Side-chain swaps in a minibinder against a DinB family protein

The starting design was a 72-residue helical minibinder, set against a largely helical site on a DinB family protein from Ignavibacteriota (possibly one domain of it). All structures were modeled, and every binding effect was predicted from them rather than measured.

Target sequence: MDEYERVALELKNLLSTITQEEFTKIRDPFTKDEDCRSIQSVMKHVVAAGYRYADQFCDFLMKPKENHNYHIYNVLNAIDEFEKVIQLTSETVVGNLQMTREEIQSTLAETRWGQLNIEMMFEHAIVHILRHRRQIEKLLQSGR

Starting binder: MSLDDITADEVRNATDDELEDIERAFGGPEELAASLDAYDSNPAAYEEAEIKVLGVLRRLGLTQYLYRYLRQ

The two are predicted to dock like this:
């Protein structure tokens, strides 16, 4: 959990340096695809994936899931929603931060990402944030 | 070696010695992490390749090399 919170803070700090114009700028003006590599489209994906990871943590821990109703339209809204994802994840796992190796292995289940346990799911969540932070940095550098 | 030459199941079922052989075949843990560059334009293939890289590095205690690579 500590590394997940650390990489989330790094992404939030990067976003706080971005203007609304930079956030919505289309980096490939010849496409109409929502994945046309604007920072806004990346953050829509990051938040959606973050809620999917939080739902999987609920499933591992046999906790009830909630519906997630959000919309990403500006940089401040993206930061706020991303923070809600991190807070939800923290609240979901708070009683389970000191699982034994045996307890971790007992969470092994089929997921949309393959057969994973809760520890492996956290590693996937960390890598996902780092990948998309790297993507956003490349978009800010223009022509990369 | 290419990440296309191995499957996620093969990584999951490999012995520690086999995982060391895979990591060495890529030229070390930094080079294994950097092999993800080949998949930058294909999100589905990237995700599959990332699972394999993380699977190898996790078992070898080397996940910090993937995190470091992604932070560059």
């Amino acid at each position: 959990m500590d590394e997940y919170e650390r990489v989330a803070l790094e992404l939030k700090n990067l976003l706080s340096t971005i203007t609304q114009e930079e956030f919505t700028k289309i980096r490939d003006p010849f496409t109409k695809d929502e994945d046309c590599r604007s920072i806004q489209s990346v953050m829509k994906h990051v938040v959606a994936a973050g809620y999917r990871y939080a739902d999987q943590f609920c499933d591992f821990l046999m906790k009830p899931k909630e519906n997630h109703n959000y919309h990403i339209y500006n940089v401040l809204n993206a930061i706020d929603e991303f923070e809600k994802v991190i807070q939800l994840t923290s609240e979901t796992v708070v009683g389970n931060l000191q699982m034994t190796r045996e307890e971790i292995q007992s969470t092994l289940a089929e997921t949309r990402w393959g057969q994973l346990n809760i520890e492996m799911m956290f590693e996937h969540a960390i890598v996902h944030i780092l990948r998309h932070r790297r993507q956003i940095e490349k978009l800010l550098q223009s022509g990369r | 070696m290419s990440l296309d030459d191995i499957t996620a199941d093969e990584v999951r079922n490999a012995t520690d010695d086999e995982l060391e052989d895979i990591e060495r075949a890529f030229g070390g843990p930094e080079e294994l992490a950097a092999s993800l560059d080949a998949y930058d334009s294909n999100p589905a293939a990237y995700e599959e390749a990332e699972i394999k890289v993380l699977g190898v590095l996790r078992r070898l205690g080397l996940t910090q090399y993937l995190y470091r690579y992604l932070r560059q």

Binder helices 4 and 5 lay along the target helix bearing Glu123, His124, Val127 and Leu130, against which binder Glu50, Ile51, Leu54, Leu66, Tyr67 and Leu70 packed. Salt bridges ringed this patch, joining binder Asp37, Asp40, Arg58 and Arg71 to target Arg134, Lys138, Glu123 and the Glu3/Glu10 pair, respectively. Each variant carried swaps in the binder and was compared with the current lead, initially the starting design.

1. The variant with p.Asp40Glu and p.Tyr67Arg scored far below the starting design. Loop residue Asp40 had paired with target Lys138, and Tyr67 in helix 5 had covered target Ile126, Val127 and Leu130. No reliable pose emerged. A charge on that nonpolar patch was a plausible cost, but the swaps were not separated.

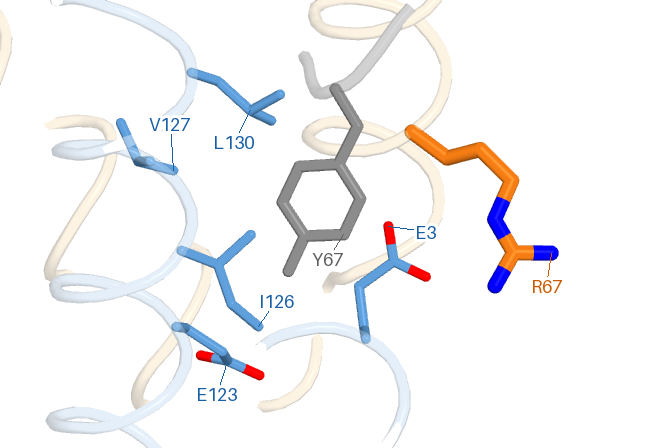
The p.Tyr67Arg swap, overlaid on the earlier pose near target Ile126, Val127 and Leu130, with the old side chain gray, the new one orange and target residues blue. Here and below, any dashes link polar atoms that lie close in one sampled model; a bond that most other predictions lack is treated as absent in the text.

2. Combining p.Glu50Met, p.Ile51Val and p.Tyr67Arg was predicted to hurt binding. In helix 4, Glu50 had rested on target Val127 and Ile51 on target His124. The binder's placement again became uncertain. The shared Arg67 was a suspect, though any of the three could have contributed.

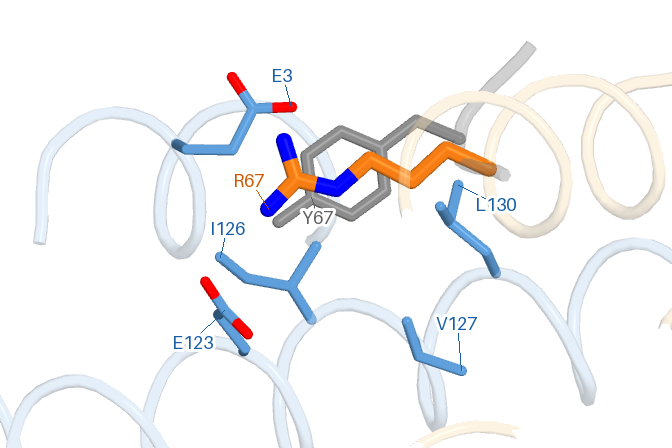
The p.Tyr67Arg swap with target Glu123, Ile126, Val127 and Leu130.

3. Alone, p.Ile51Leu was expected to reduce affinity sharply. The model could not place this variant with confidence. Leucine matches isoleucine in size but branches farther from the backbone, so the fit against target His124 may have depended on shape as well as hydrophobicity.

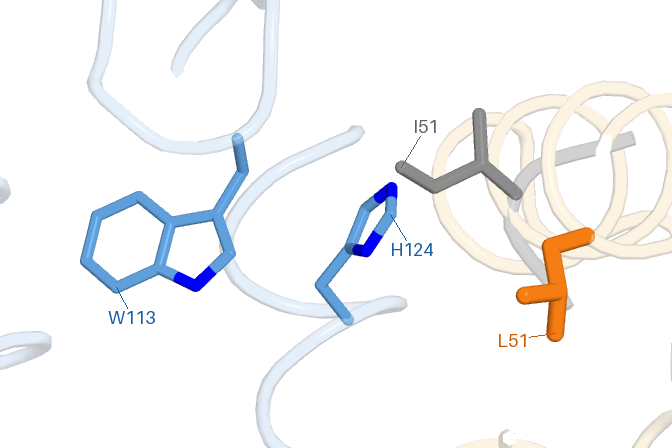
The p.Ile51Leu swap, laid onto the earlier pose beside target Trp113 and His124.

4. With p.Ser41Asp and p.Pro43Asn, the binder was predicted to bind worse. Loop residue Ser41 had made no lasting target contact, and Pro43 in helix 4 had only grazed target Arg131. The new pose was unreliable, and those sparse contacts did not explain the decline.

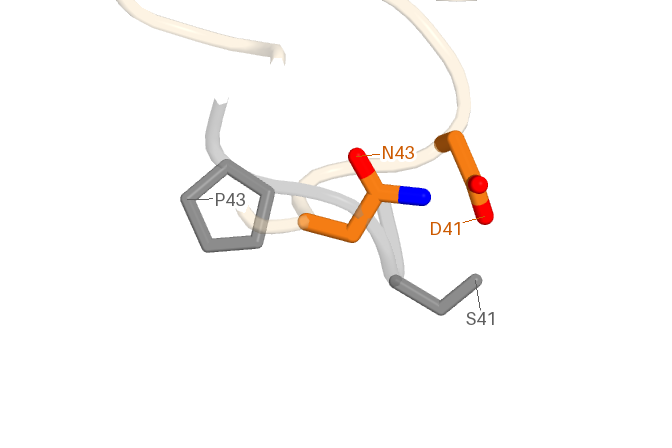
The p.Pro43Asn and p.Ser41Asp swaps on the earlier pose, with no target residue near enough to draw.

5. Together, p.Leu54Gly, p.Arg58Lys and p.Arg71Leu were predicted to be highly damaging. Leu54 had packed against target Glu123, His124 and Val127, while both arginines had formed salt bridges. No convincing pose remained. Glycine removes packing and tends to weaken helices, and leucine cannot pair with acids, so several causes were possible.

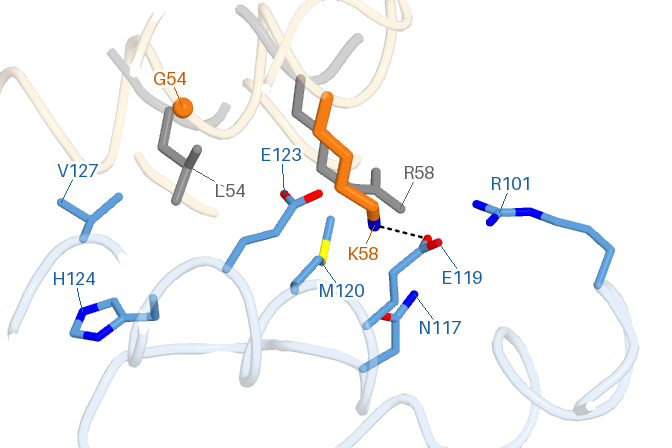
The p.Arg58Lys and p.Leu54Gly swaps with target Met120, Glu123, His124 and Val127.

6. The single swap p.Arg71Lys scored below the current lead. Arg71 in helix 5 had bridged target Glu3 and Glu10 while leaning on target Leu130; with lysine, the pose was in doubt. Charge alone seemed insufficient, perhaps because arginine's broad guanidinium group engages two carboxylates more readily.

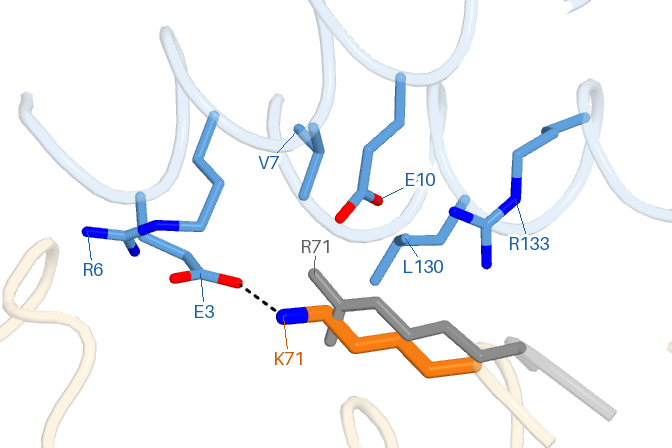
The p.Arg71Lys swap with target Glu3, Glu10 and Leu130.

7. Taken alone, p.Arg58Lys was predicted to bind much worse. Arg58 in helix 4 had lain against target Met120 and paired with target Glu123. The variant had no dependable placement, suggesting that arginine's reach and hydrogen-bonding geometry mattered here too.

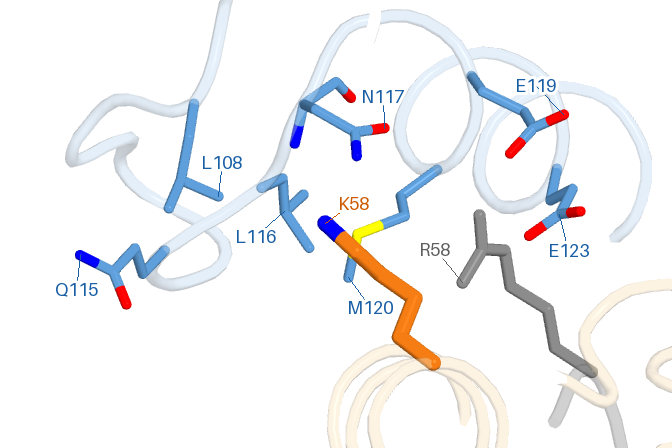
The p.Arg58Lys swap, overlaid on the earlier pose near target Glu119, Met120 and Glu123.

8. The pair p.Leu54Lys and p.Arg71Tyr scored far below the current lead and yielded no trustworthy pose. One swap put a charge where leucine had met target Val127; the other removed the charge facing target Glu3 and Glu10. Either could have been responsible.

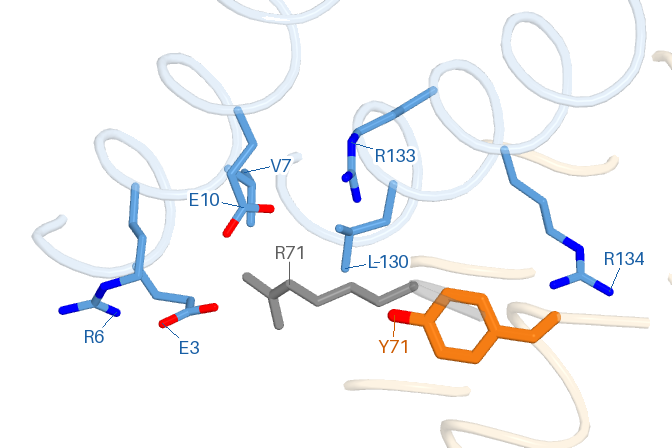
The p.Arg71Tyr swap, laid onto the earlier pose near target Glu3, Glu10 and Leu130.

9. A variant bearing p.Glu50Arg, p.Arg58His and p.Tyr67Trp was expected to lose much affinity. Its position on the target was unresolved. Short, mostly neutral histidine was unlikely to preserve the bridge to target Glu123, but the reversed charge and larger ring beside target Val127 may also have hurt.

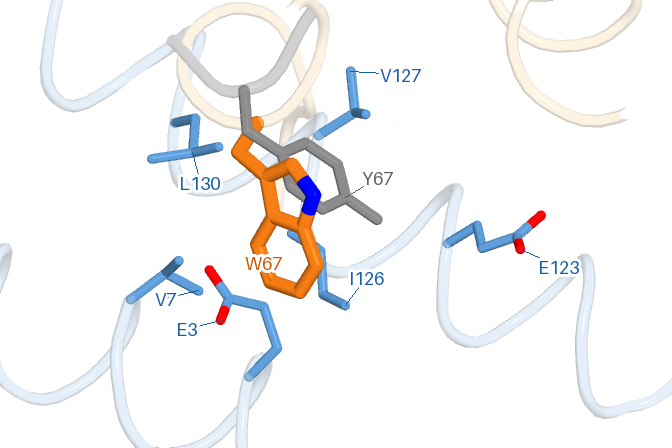
The p.Tyr67Trp swap on the earlier pose, with target Ile126, Val127 and Leu130.

10. The set p.Glu50Met, p.Tyr65Glu and p.Tyr67Ile was predicted to be tolerated, scoring about level with the current lead, which was retained. Met50 kept the contact with target Val127, and position 65 still had no steady partner. Ile67 held target Ile126 and Leu130 but released Val127. The pose shifted, and binder Leu54 and Arg71 stopped packing on target Glu123 and Leu130, respectively. Gains and losses may have offset each other.

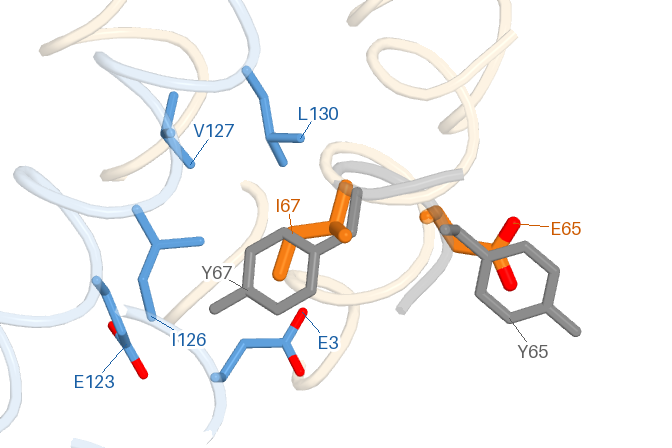
The p.Tyr67Ile and p.Tyr65Glu swaps with target Ile126, Val127 and Leu130.

11. Combining p.Ser41Asp, p.Pro43Asn and p.Ile51Val was predicted to bind far better, and this variant became the current lead. Neither Asp41 nor Asn43 held a steady target contact, and Val51 met target His124 as isoleucine had. The pose shifted, giving binder Asp37 an added salt bridge to target Lys138. The first two swaps had hurt in variant 4, so Val51 made the difference in this background. Being smaller but still branched near the backbone, it may have let the helix settle differently.

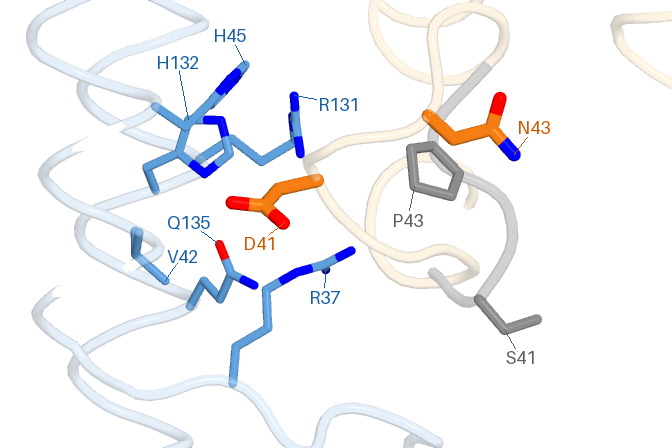
The p.Pro43Asn and p.Ser41Asp swaps with target His45, Arg131 and Gln135.

12. The helix 4 swaps p.Tyr46Asn and p.Glu47Gln were expected to reduce affinity. Asn46 kept tyrosine's contact with target Arg131 and added a hydrogen bond. Gln47 packed against target Trp113 and His128, whereas glutamate had only brushed His45 and His128. These added contacts did not explain the result; losing an aromatic surface or a negative charge may have outweighed them.

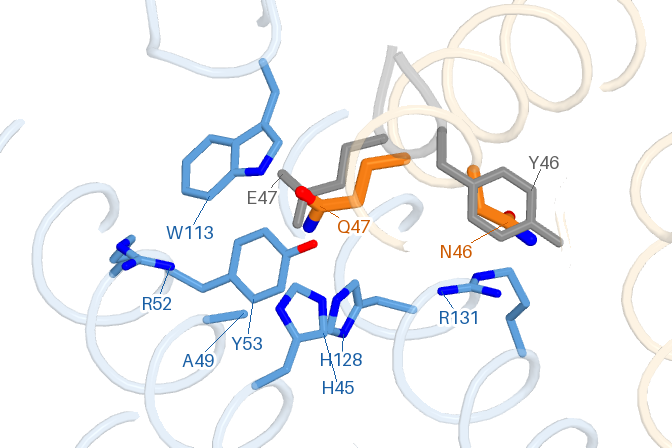
The p.Glu47Gln and p.Tyr46Asn swaps with target His45, Trp113, His128 and Arg131.

13. The helix 3 swap p.Leu36Phe was predicted to be severely damaging. Neither side chain made steady target contact, yet the pose moved. Binder Asp37 lost its bridges to target Arg134 and Lys138, and binder Arg58 lost one the current lead had made to target Glu119. New contacts from binder Tyr39 to target Arg131 and binder Asp40 to target Arg134 apparently did not compensate. The bulkier ring may have disturbed the binder's own packing.

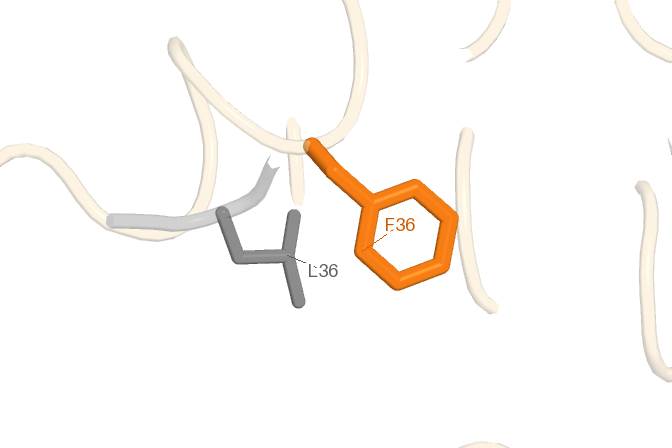
The p.Leu36Phe swap, with the old binder laid onto the new pose and no target residue close enough to draw.

14. On its own, p.Glu50Met scored above the current lead and was carried forward. Glutamate had packed on target Val127; methionine reached target His124 as well. A flexible, uncharged chain probably suited this surface better than a carboxylate, which is costly to shield from water.

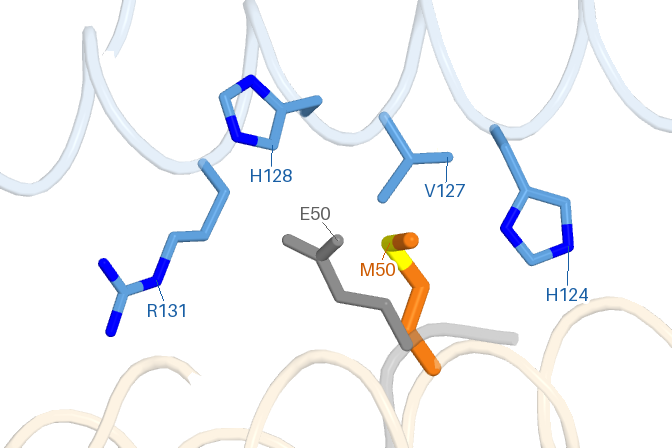
The p.Glu50Met swap with target His124, Val127 and His128.

15. The variant with p.Asp37Met, p.Met50Glu and p.Leu54Phe was predicted to bind far worse. Met37 gave up the salt bridge to target Arg134, and Glu50 only skimmed target His124 and Val127. Phe54 kept leucine's partners, but binder Val51 left target His124 and binder Arg58 lost its bridge to target Glu119. Reversing the previous gain probably contributed, although the losses could not be apportioned.

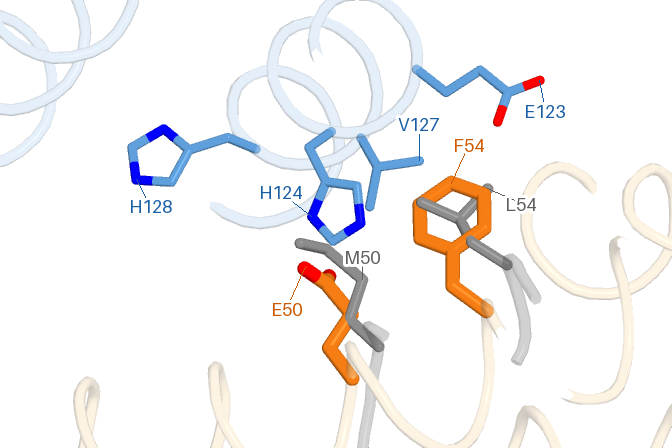
The p.Leu54Phe and p.Met50Glu swaps with target Glu123, His124, Val127 and His128.

16. Together, p.Asp40Glu and p.Lys52Ile were expected to enhance affinity, and both entered the current lead. Glu40 preserved aspartate's bridge to target Lys138 and backbone hydrogen bond to target Arg131. Position 52 in helix 4 had no steady target contact either way. Binder Asn43 and Glu47 gained packing on target His45 and Trp113, respectively. However, binder Val51 left target His124, binder Tyr69 lost a backbone hydrogen bond to target Arg134, and binder Asp41 approached the like-charged target Asp28. The contacts did not reveal which swap helped.

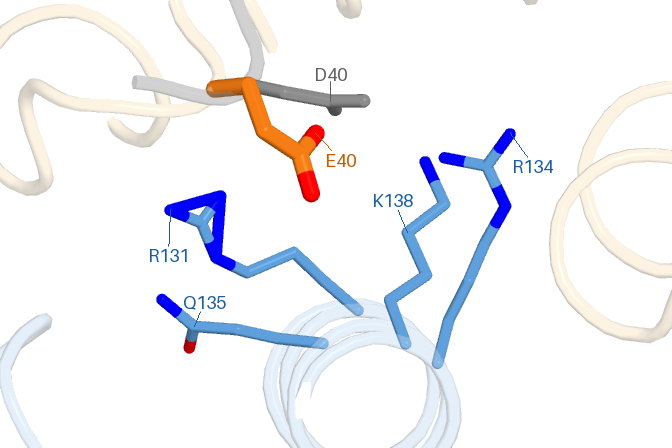
The p.Asp40Glu swap with target Arg131, Arg134 and Lys138.

17. Pairing p.Glu40Arg with p.Arg58Tyr was expected to hurt greatly. Arg40 kept the backbone hydrogen bond to target Arg131 but lost the bridge to target Lys138. Tyr58 hydrogen-bonded to target Glu119 and packed on Met120, but the salt bridges to target Glu119 and Glu123 disappeared. Lost charge pairing at either end of the interface was a likely cause.

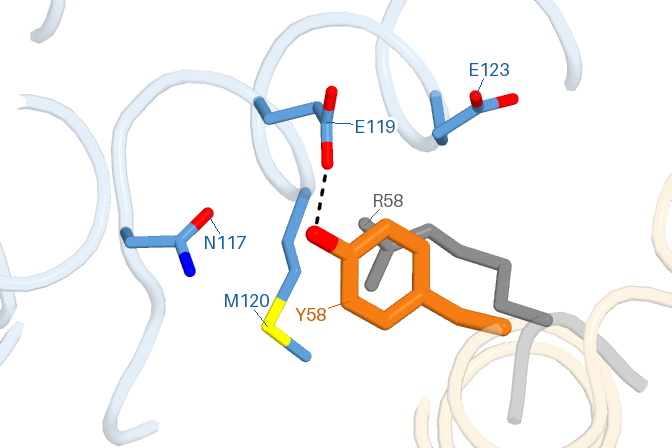
The p.Arg58Tyr swap with target Glu119, Met120 and Glu123.

18. The combination of p.Arg12Asn, p.Asp37His and p.Leu66Ala scored far below the current lead. Position 12 in helix 1 lost touch with target Gln115, and position 66 in helix 5 with target Val127. His37 traded the bridge to target Arg134 for a glancing contact with Lys138. Each swap removed an interaction, so none could be singled out.

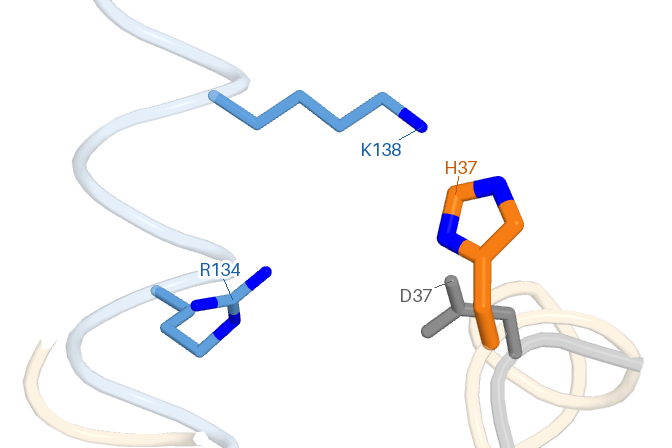
The p.Asp37His swap with target Arg134 and Lys138.

19. The reversion p.Asp41Ser was predicted to reduce affinity substantially. Serine relieved the like-charge approach to target Asp28 and made a backbone hydrogen bond to target Thr31. Binder Tyr69 and Gln72 also gained backbone hydrogen bonds to target Arg134, but binder Glu47 lost its contacts with target Trp113 and His124. Aspartate may have acted indirectly here, holding the loop so that helix 4 seated well.

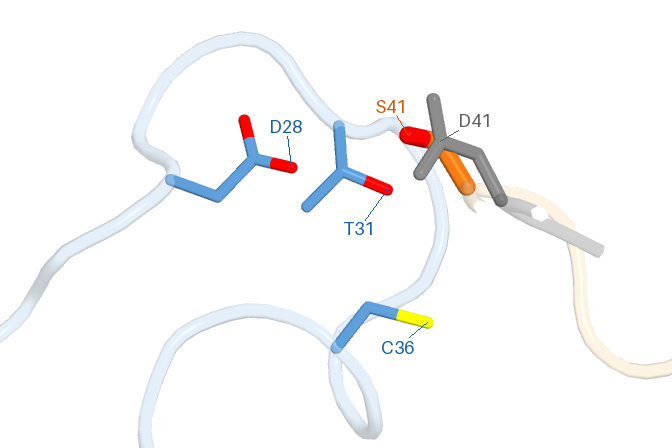
The p.Asp41Ser swap with target Asp28, Thr31 and Cys36.

The best design overall was variant 16, carrying p.Asp40Glu, p.Ser41Asp, p.Pro43Asn, p.Glu50Met, p.Ile51Val and p.Lys52Ile. It was predicted to bind far better than the starting design, with a confidently modeled interface.

Final binder: MSLDDITADEVRNATDDELEDIERAFGGPEELAASLDAYEDNNAAYEEAMVIVLGVLRRLGLTQYLYRYLRQ

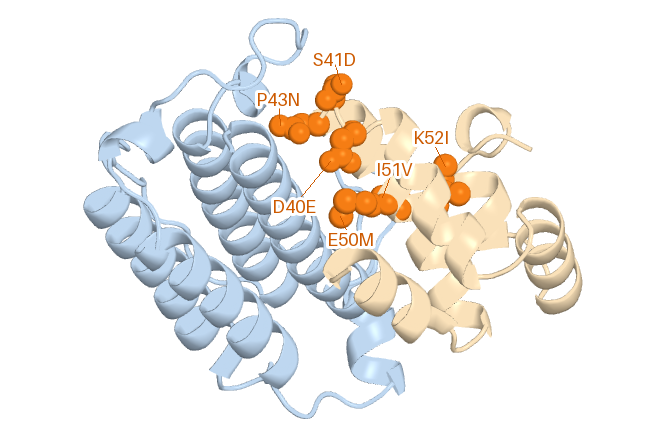
The whole final complex, with the target pale blue, the binder pale orange and side chains that differ from the start as orange spheres.

For this target, the predictions favored a nonpolar center bordered by matched charges. Binder Met50, Leu54, Leu66, Tyr67 and Leu70 covered the surface around target His124, Val127 and Leu130, with Val51 against target Trp113. At the border, the models favored arginine at binder position 58 for target Glu119 and Glu123, and at 71 for target Glu3 and Glu10. Acids at binder positions 37 and 40 matched target Arg134 and Lys138. Binder Tyr46 and Glu47, facing target Arg131 and the nearby histidines, were better kept than replaced together, and binder Asp41 was preferred in the final background despite its acidic neighbor.

The predictions argued against lysine in place of either arginine, leucine at binder position 51 and phenylalanine at 36. Charges in the nonpolar center and loss of the border acids also accompanied poorer predicted binding, mostly in combined swaps. Added contacts alone were a poor guide, and a swap's predicted value could depend on the others made with it.